Q: The target is a pyrroline-5-carboxylate reductase family protein from an unclassified Streptomyces.

Target sequence: MGVIALFGAGEMGEALLAGLVRSGHEPAGILVVEPRAEHAQRLREEYGITTAPARKAAEPAETVLIVVRPQDVPGLLAAIAPHLRPDCLLVSGRPASRRD

Starting nanobody, numbered sequentially like the target: QVQLQESGGGLVQAGDSLRLSCTTSGSTFSINTMGWFRQAPGEEREFGASIFSDGTTYYADSVKGRFTISRDNAKNTVYLQMNSLKAEDTAVYYCAAAILRVIGLEEIYAYWGQGTQVTVSS

Computed backbone of the complex, before any changes:
Amino acid sequence: MGVIALFGAGEMGEALLAGLVRSGHEPAGILVVEPRAEHAQRLREEYGITTAPARKAAEPAETVLIVVRPQDVPGLLAAIAPHLRPDCLLVSGRPASRRD
Amino acid sequence: QVQLQESGGGLVQAGDSLRLSCTTSGSTFSINTMGWFRQAPGEEREFGASIFSDGTTYYADSVKGRFTISRDNAKNTVYLQMNSLKAEDTAVYYCAAAILRVIGLEEIYAYWGQGTQVTVSS
Repeated sequence: MGVIALFGAGEMGEALLAGLVRSGHEPAGILVVEPRAEHAQRLREEYGITTAPARKAAEPAETVLIVVRPQDVPGLLAAIAPHLRPDCLLVSGRPASRRD
Repeated sequence: QVQLQESGGGLVQAGDSLRLSCTTSGSTFSINTMGWFRQAPGEEREFGASIFSDGTTYYADSVKGRFTISRDNAKNTVYLQMNSLKAEDTAVYYCAAAILRVIGLEEIYAYWGQGTQVTVSS
């Protein structure tokens, strides 16, 4: 699997990140967008992933996982859509399950 | 600039099949994803199925195996074949289109139909 860009590293985004790494995804191929420097540092140290600004994460991505709040999606798309690869796949990374 | 029109909704009994159609018109050259969403009364709209311009399809778990999305490019029409319908499938079904390749994420779909009601009675 190519580069994955993860937008939104709150509680749900971090749970998804942990699942990706545990399932065997190469951490070096996961770019996480997290503007809080201390949080970004912890994620890099704990998971071995790279953190990057939104545009830098979006440009190489073959898959973009969107875990931001619904109201934030339009602004994020405006910022990154011009920079996406033509074949980039966008997927909701929000927990779809409310089964608990 | 892109217009979507659903048809084929109605009242059916549990276990029945129903086929929805979505006809597109206007400037469709840049559309990479066609999808079906549904909204039950009082619920948030949820993803059902999508088909990309290359024919690849994706389905929500709740409908996988029962629903099939397909397209007929000559007729500018996307279909949703719904088999083994259940009462919980009762909803307004919306056809939607996106420029980007997207699974779910209704916020990315730029164009929407007005919806067609599907009611499944027991």

A: All the structures and binding effects here come from computation rather than measurement.

Q: The first step swaps V102N and I103F in the binder's CDR3 loop. Val102 rests on target Leu90, while Ile103 touches target Leu89 and forms a backbone hydrogen bond with Leu90. What happens?

A: Predicted affinity falls steeply, and no reliable pose emerges. Both old residues are β-branched, so losing them may unsettle an extended backbone pairing with the target's strand.

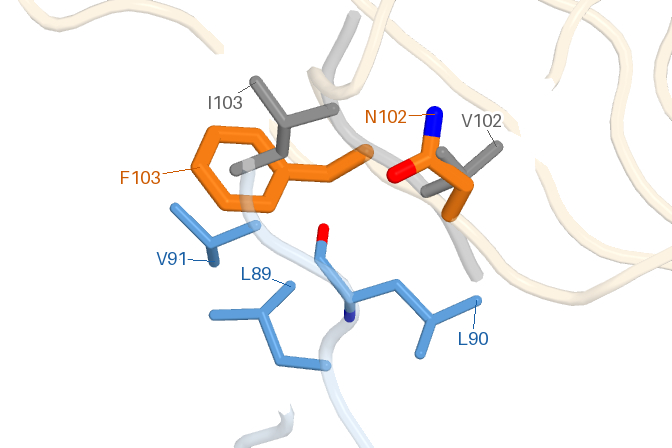
V102N and I103F near target Leu89, Leu90 and Val91, with old side chains gray, new ones orange and target residues blue. Here and below, any dashes link polar atoms that lie close in one sampled model; the text follows the consensus of the predictions, so the two can differ.

Q: What about E107Y with I108P, further along CDR3? Glu107 meets the target helix at Pro70 and Val73, and Ile108 touches target Leu77 and Leu90.

A: The pair comes out behind in the prediction, with its placement uncertain. Proline could distort the loop, or tyrosine could crowd the helix.

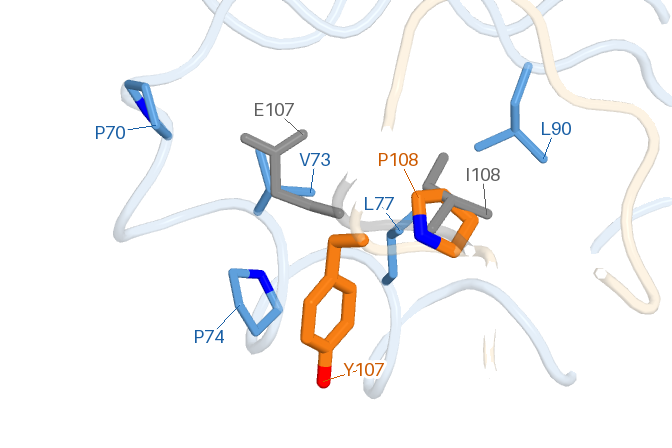
E107Y and I108P beside target Pro70, Val73, Leu77 and Leu90.

Q: And V102W alone, replacing the valine against target Leu90?

A: The modelled interface deteriorates badly, leaving no dependable pose. Tryptophan is hydrophobic too, but probably too bulky here.

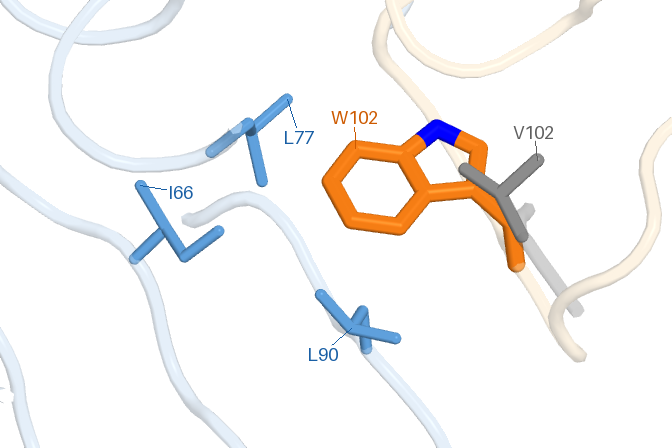
V102W with target Ile66, Leu77 and Leu90.

Q: How does V102T fare at that same Leu90 contact?

A: Predicted affinity holds about level, so the starting sequence remains the working design. Thr102 hydrogen-bonds to the backbone of target Leu90. Threonine shares valine's size and branching, suggesting that shape matters here.

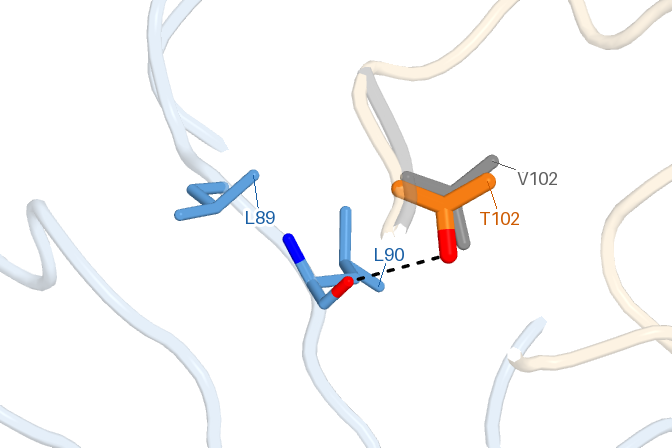
V102T next to target Leu89 and Leu90.

Q: Next are L105M and I108D. In CDR3, Leu105 lies against target Ile66, Val91 and Ser92, and Ile108 against the two target leucines.

A: This variant comes out far behind in the prediction and has no trustworthy pose. Putting a charge against leucines is a plausible cause, though methionine may contribute.

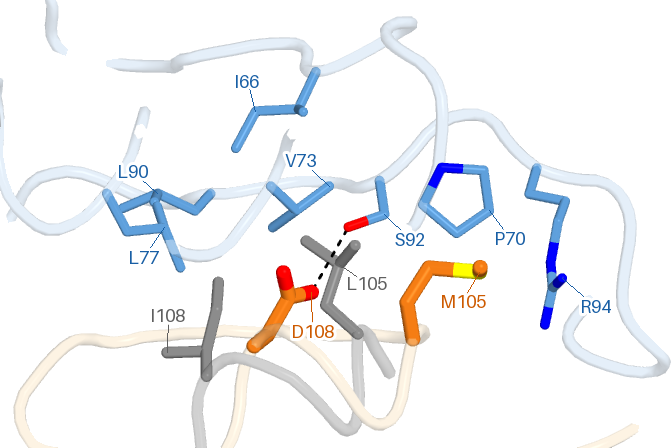
L105M and I108D among target Ile66, Leu77, Leu90 and Ser92.

Q: What of I103V with L105F? Ile103 pairs with the target strand, and Leu105 covers the patch around target Val91.

A: There is a large fall in predicted affinity, and the binder cannot be placed with confidence. Valine may cover target Leu89 less well, or the phenyl ring may not fit.

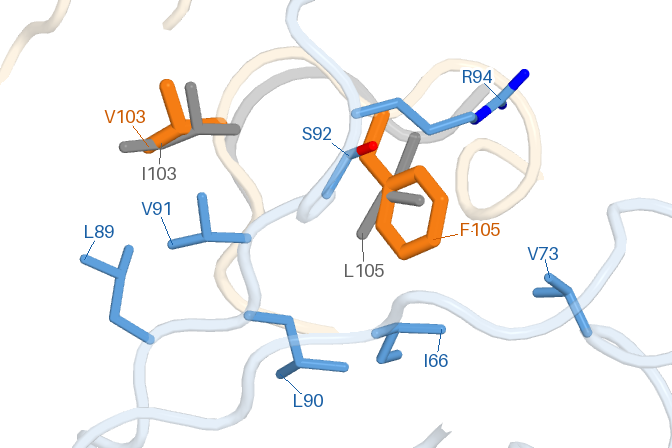
L105F and I103V around target Ile66, Leu89, Val91 and Ser92.

Q: And I108V, shortening the side chain on target Leu77 and Leu90?

A: The modelled interface improves, and this becomes the working design. Val108 keeps Leu77 but lets go of Leu90. A smaller hydrophobe may sit more comfortably, though the contacts alone don't explain the gain.

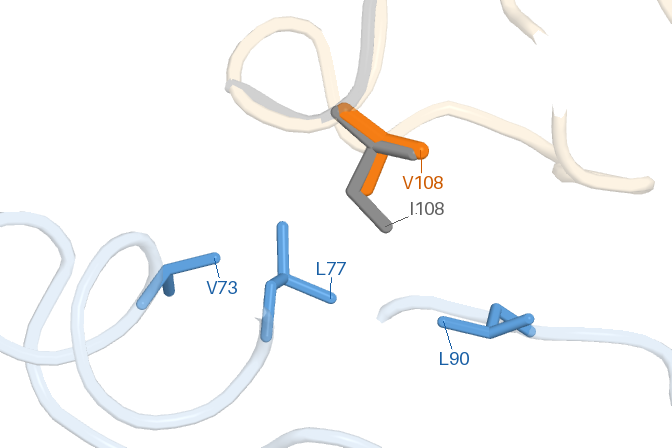
I108V facing target Val73, Leu77 and Leu90.

Q: Now L100M and R101Q, in CDR3. Leu100 touches target Leu84 and Leu90, while Arg101 lies against target Asp87 and pairs with Leu90's backbone.

A: Predicted affinity falls. Met100 keeps both leucines, Gln101 keeps the backbone bond, and Val108 regains target Leu90. The Asp87 contact disappears, so losing a positive charge near that acid may be the cost, but neither swap is isolated.

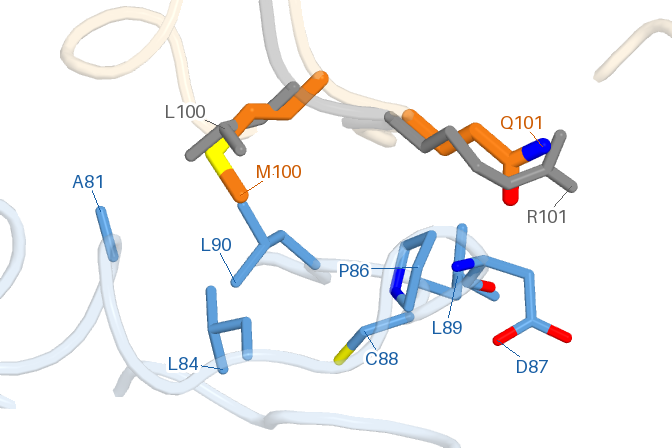
R101Q and L100M near target Leu84, Asp87 and Leu90.

Q: What do I99R and L105Q do? Ile99, in CDR3, has no stable contact, whereas Leu105 now touches target Ile66, Leu90, Val91 and Ser92.

A: Together they come out ahead in the prediction, and both enter the working design. Neither new residue holds a lasting contact, and the pose shifts. Binder Leu100 gains target Ala81 and Glu107 gains Pro70, while Val102 loses Leu90 and Val108 loses Leu77. The repositioning may help, but neither swap can take sole credit.

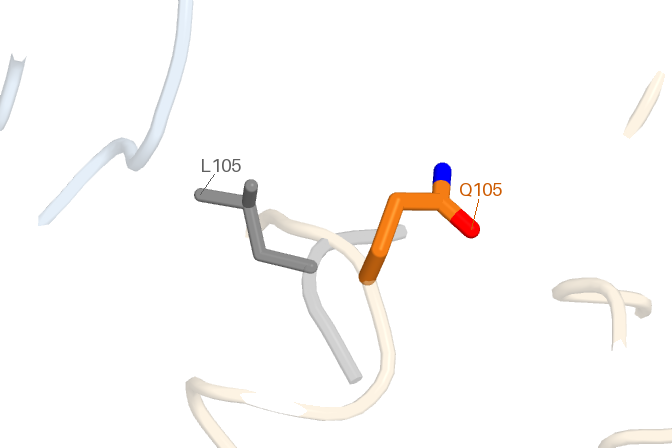
L105Q, with the old binder laid onto the new pose and no target residue close enough to draw.

Q: Then T56S with L100Y? Thr56, in CDR2, makes no regular contact, and Leu100 sits on target Ala81, Leu84 and Leu90.

A: The modelled interface deteriorates sharply. In a shifted pose, Tyr100 keeps Ala81 and Leu90 but loses Leu84. Binder Val102 recovers target Leu90, and Ile103 loses Val91. The ring may be hard to accommodate in this version of the loop.

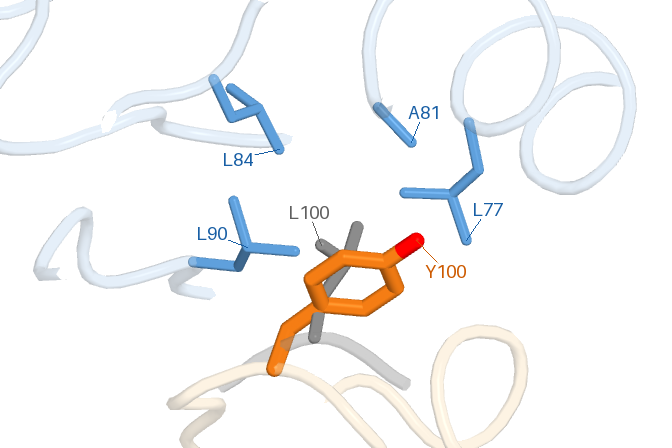
L100Y with target Leu77, Ala81, Leu84 and Leu90.

Q: What if L100Y replaces that same leucine with Thr56 left alone?

A: Again predicted affinity falls a long way, so the serine isn't needed for the loss. Tyr100 retains all three target contacts, and Val102 regains Leu90, so the contacts offer no clear explanation.

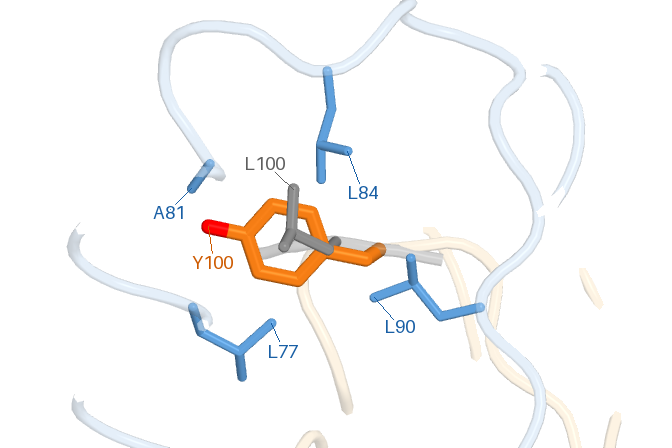
L100Y beside target Ala81, Leu84 and Leu90.

Q: How about R99P and A110P, at CDR3 positions that don't consistently touch the target?

A: They come out behind in the prediction. Neither proline makes a stable contact, but binder Glu107 loses target Pro70 while Val108 regains Leu77. Proline restricts the backbone, so the effect probably runs through loop shape.

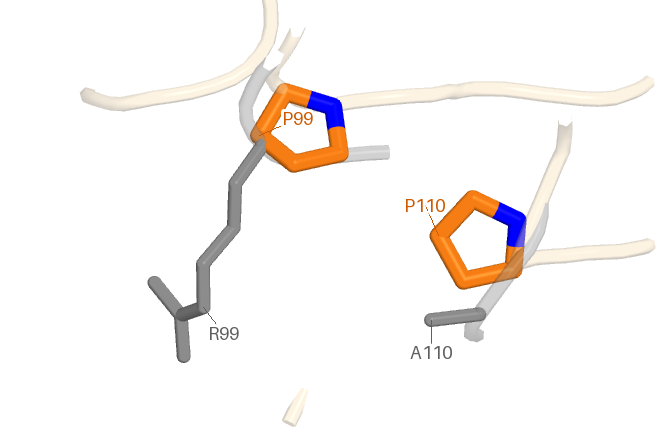
R99P and A110P, with no target residue near enough to show.

Q: And L100F with R101P? Leu100 has its three hydrophobic partners. Arg101 touches target Asp87 and Leu89 and hydrogen-bonds to the backbones of Asp87 and Leu90.

A: Predicted affinity falls drastically, with no credible pose. Proline lacks both arginine's charge and a backbone NH, which could disrupt the strand pairing. The ring at 100 may add to the trouble.

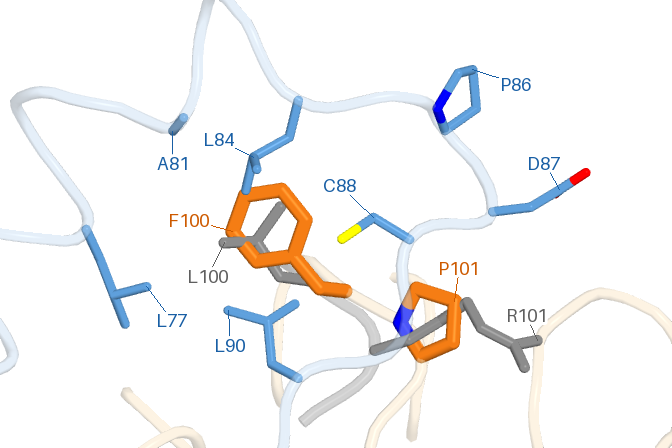
R101P and L100F near target Ala81, Leu84, Asp87 and Leu90.

Q: Next, F52T and L100R. Phe52, in CDR2, rests on target Leu89, and Leu100 on Ala81, Leu84 and Leu90.

A: The modelled interface deteriorates greatly. Arg100 keeps both leucines and hydrogen-bonds to the backbones of target Ala81 and Arg85. Binder Val102 gains Leu90 and Val108 gains Ser92, but Thr52 loses Leu89 and Arg101 its packing on Asp87. The new bonds may not repay uncovering Leu89 and placing a charge among hydrophobes.

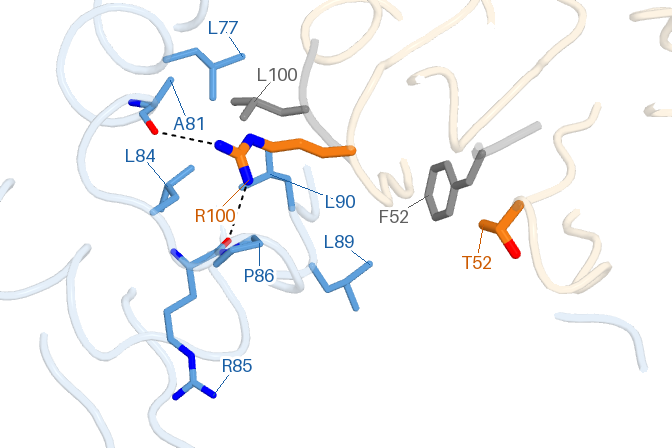
L100R and F52T with target Ala81, Leu84, Arg85 and Leu89.

Q: What does L100Y do with A110P? Leu100 still touches target Ala81, Leu84 and Leu90, and Ala110 has no steady partner.

A: Predicted affinity rises, and the working design takes both. The pose shifts, with Tyr100 trading Leu84 for target Leu77. Binder Val102 regains Leu90 and Val108 regains Leu77, while Ile103 loses Val91. Pro110 makes no lasting contact, yet tyrosine fared much worse without it, so it may shape the loop to seat the ring.

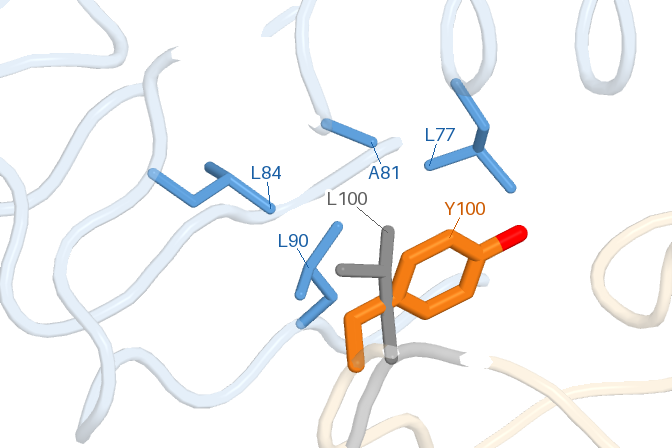
L100Y amid target Leu77, Ala81, Leu84 and Leu90.

Q: And V102K, with that valine back on target Leu90?

A: It comes out far behind in the prediction, without a convincing pose. A long, charged side chain probably suits this tight, nonpolar spot poorly.

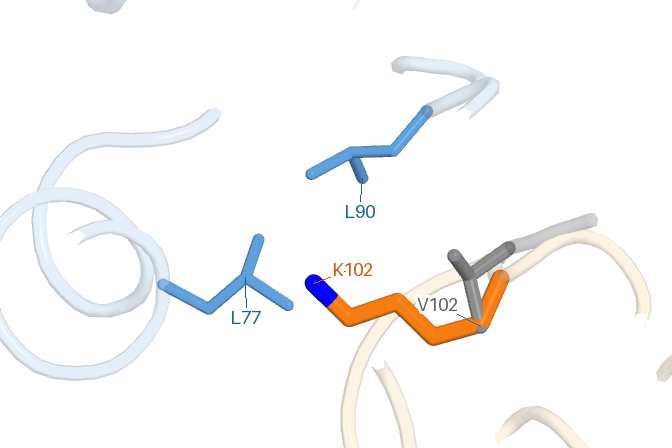
V102K laid onto the earlier design's pose, near target Leu77 and Leu90.

Q: What about Y100A with I103F? Tyr100 covers target Leu77, Ala81 and Leu90. Ile103 touches target Leu89 and pairs with the backbones of Leu90 and Ser92.

A: The fall in predicted affinity is large, and the pose is undetermined. Alanine would leave the hydrophobic patch bare, and phenylalanine may disturb the pairing. Either could be responsible.

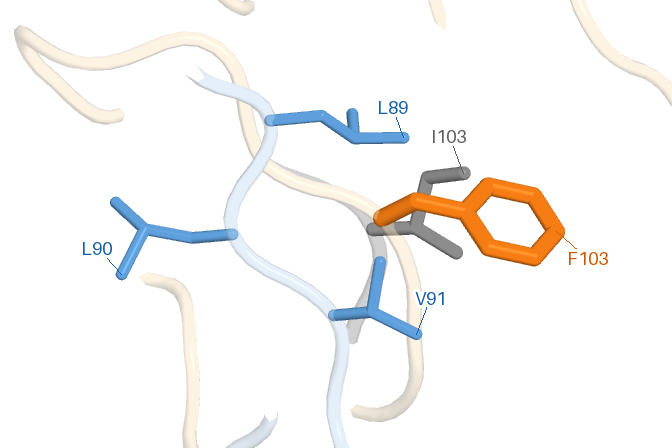
I103F alongside target Leu89, Leu90 and Val91.

Q: Which design is best overall?

A: The one carrying I99R, L100Y, L105Q, I108V and A110P. It comes out far ahead of the start in the prediction, with a confidently modelled interface.

Its sequence: QVQLQESGGGLVQAGDSLRLSCTTSGSTFSINTMGWFRQAPGEEREFGASIFSDGTTYYADSVKGRFTISRDNAKNTVYLQMNSLKAEDTAVYYCAAARYRVIGQEEVYPYWGQGTQVTVSS

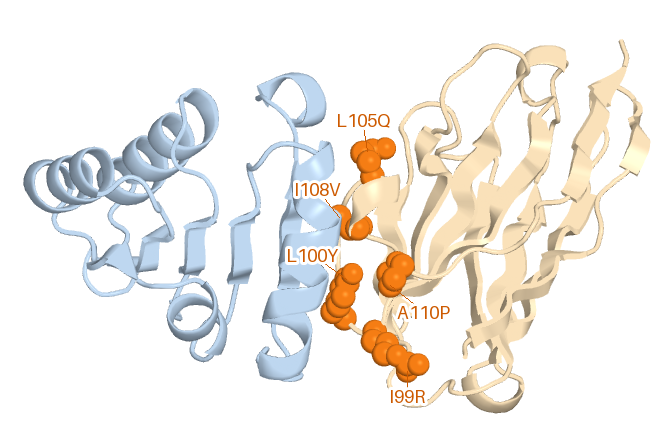
The whole final complex, target pale blue and binder pale orange, with side chains that differ from the start as orange spheres.

Q: What does this target want from a binder?

A: The predictions favor a CDR3 that pairs with the target's strand, with binder Arg101 and Ile103 bonding to Leu90's backbone and Ile103 also to Ser92's. They favor arginine at 101 beside target Asp87, a small β-branched residue at 102, and hydrophobic cover for target Leu89 from Phe52 and Ile103.

Along the target's helix, Glu107 meets Pro70, Val73 and Pro74, and valine is preferred to isoleucine at 108 against Leu77. Tyr100 spans target Leu77, Ala81 and Leu90, but is favored only together with Pro110. Arg99 and Gln105 are favored as a pair despite lacking steady contacts.

The clearest things to avoid are tryptophan or lysine at 102 and tyrosine at 100 without Pro110. Proline at 99, 101 or 108, phenylalanine at 103, and charges at 100 or 108 also look unfavorable, though each appears only alongside another swap.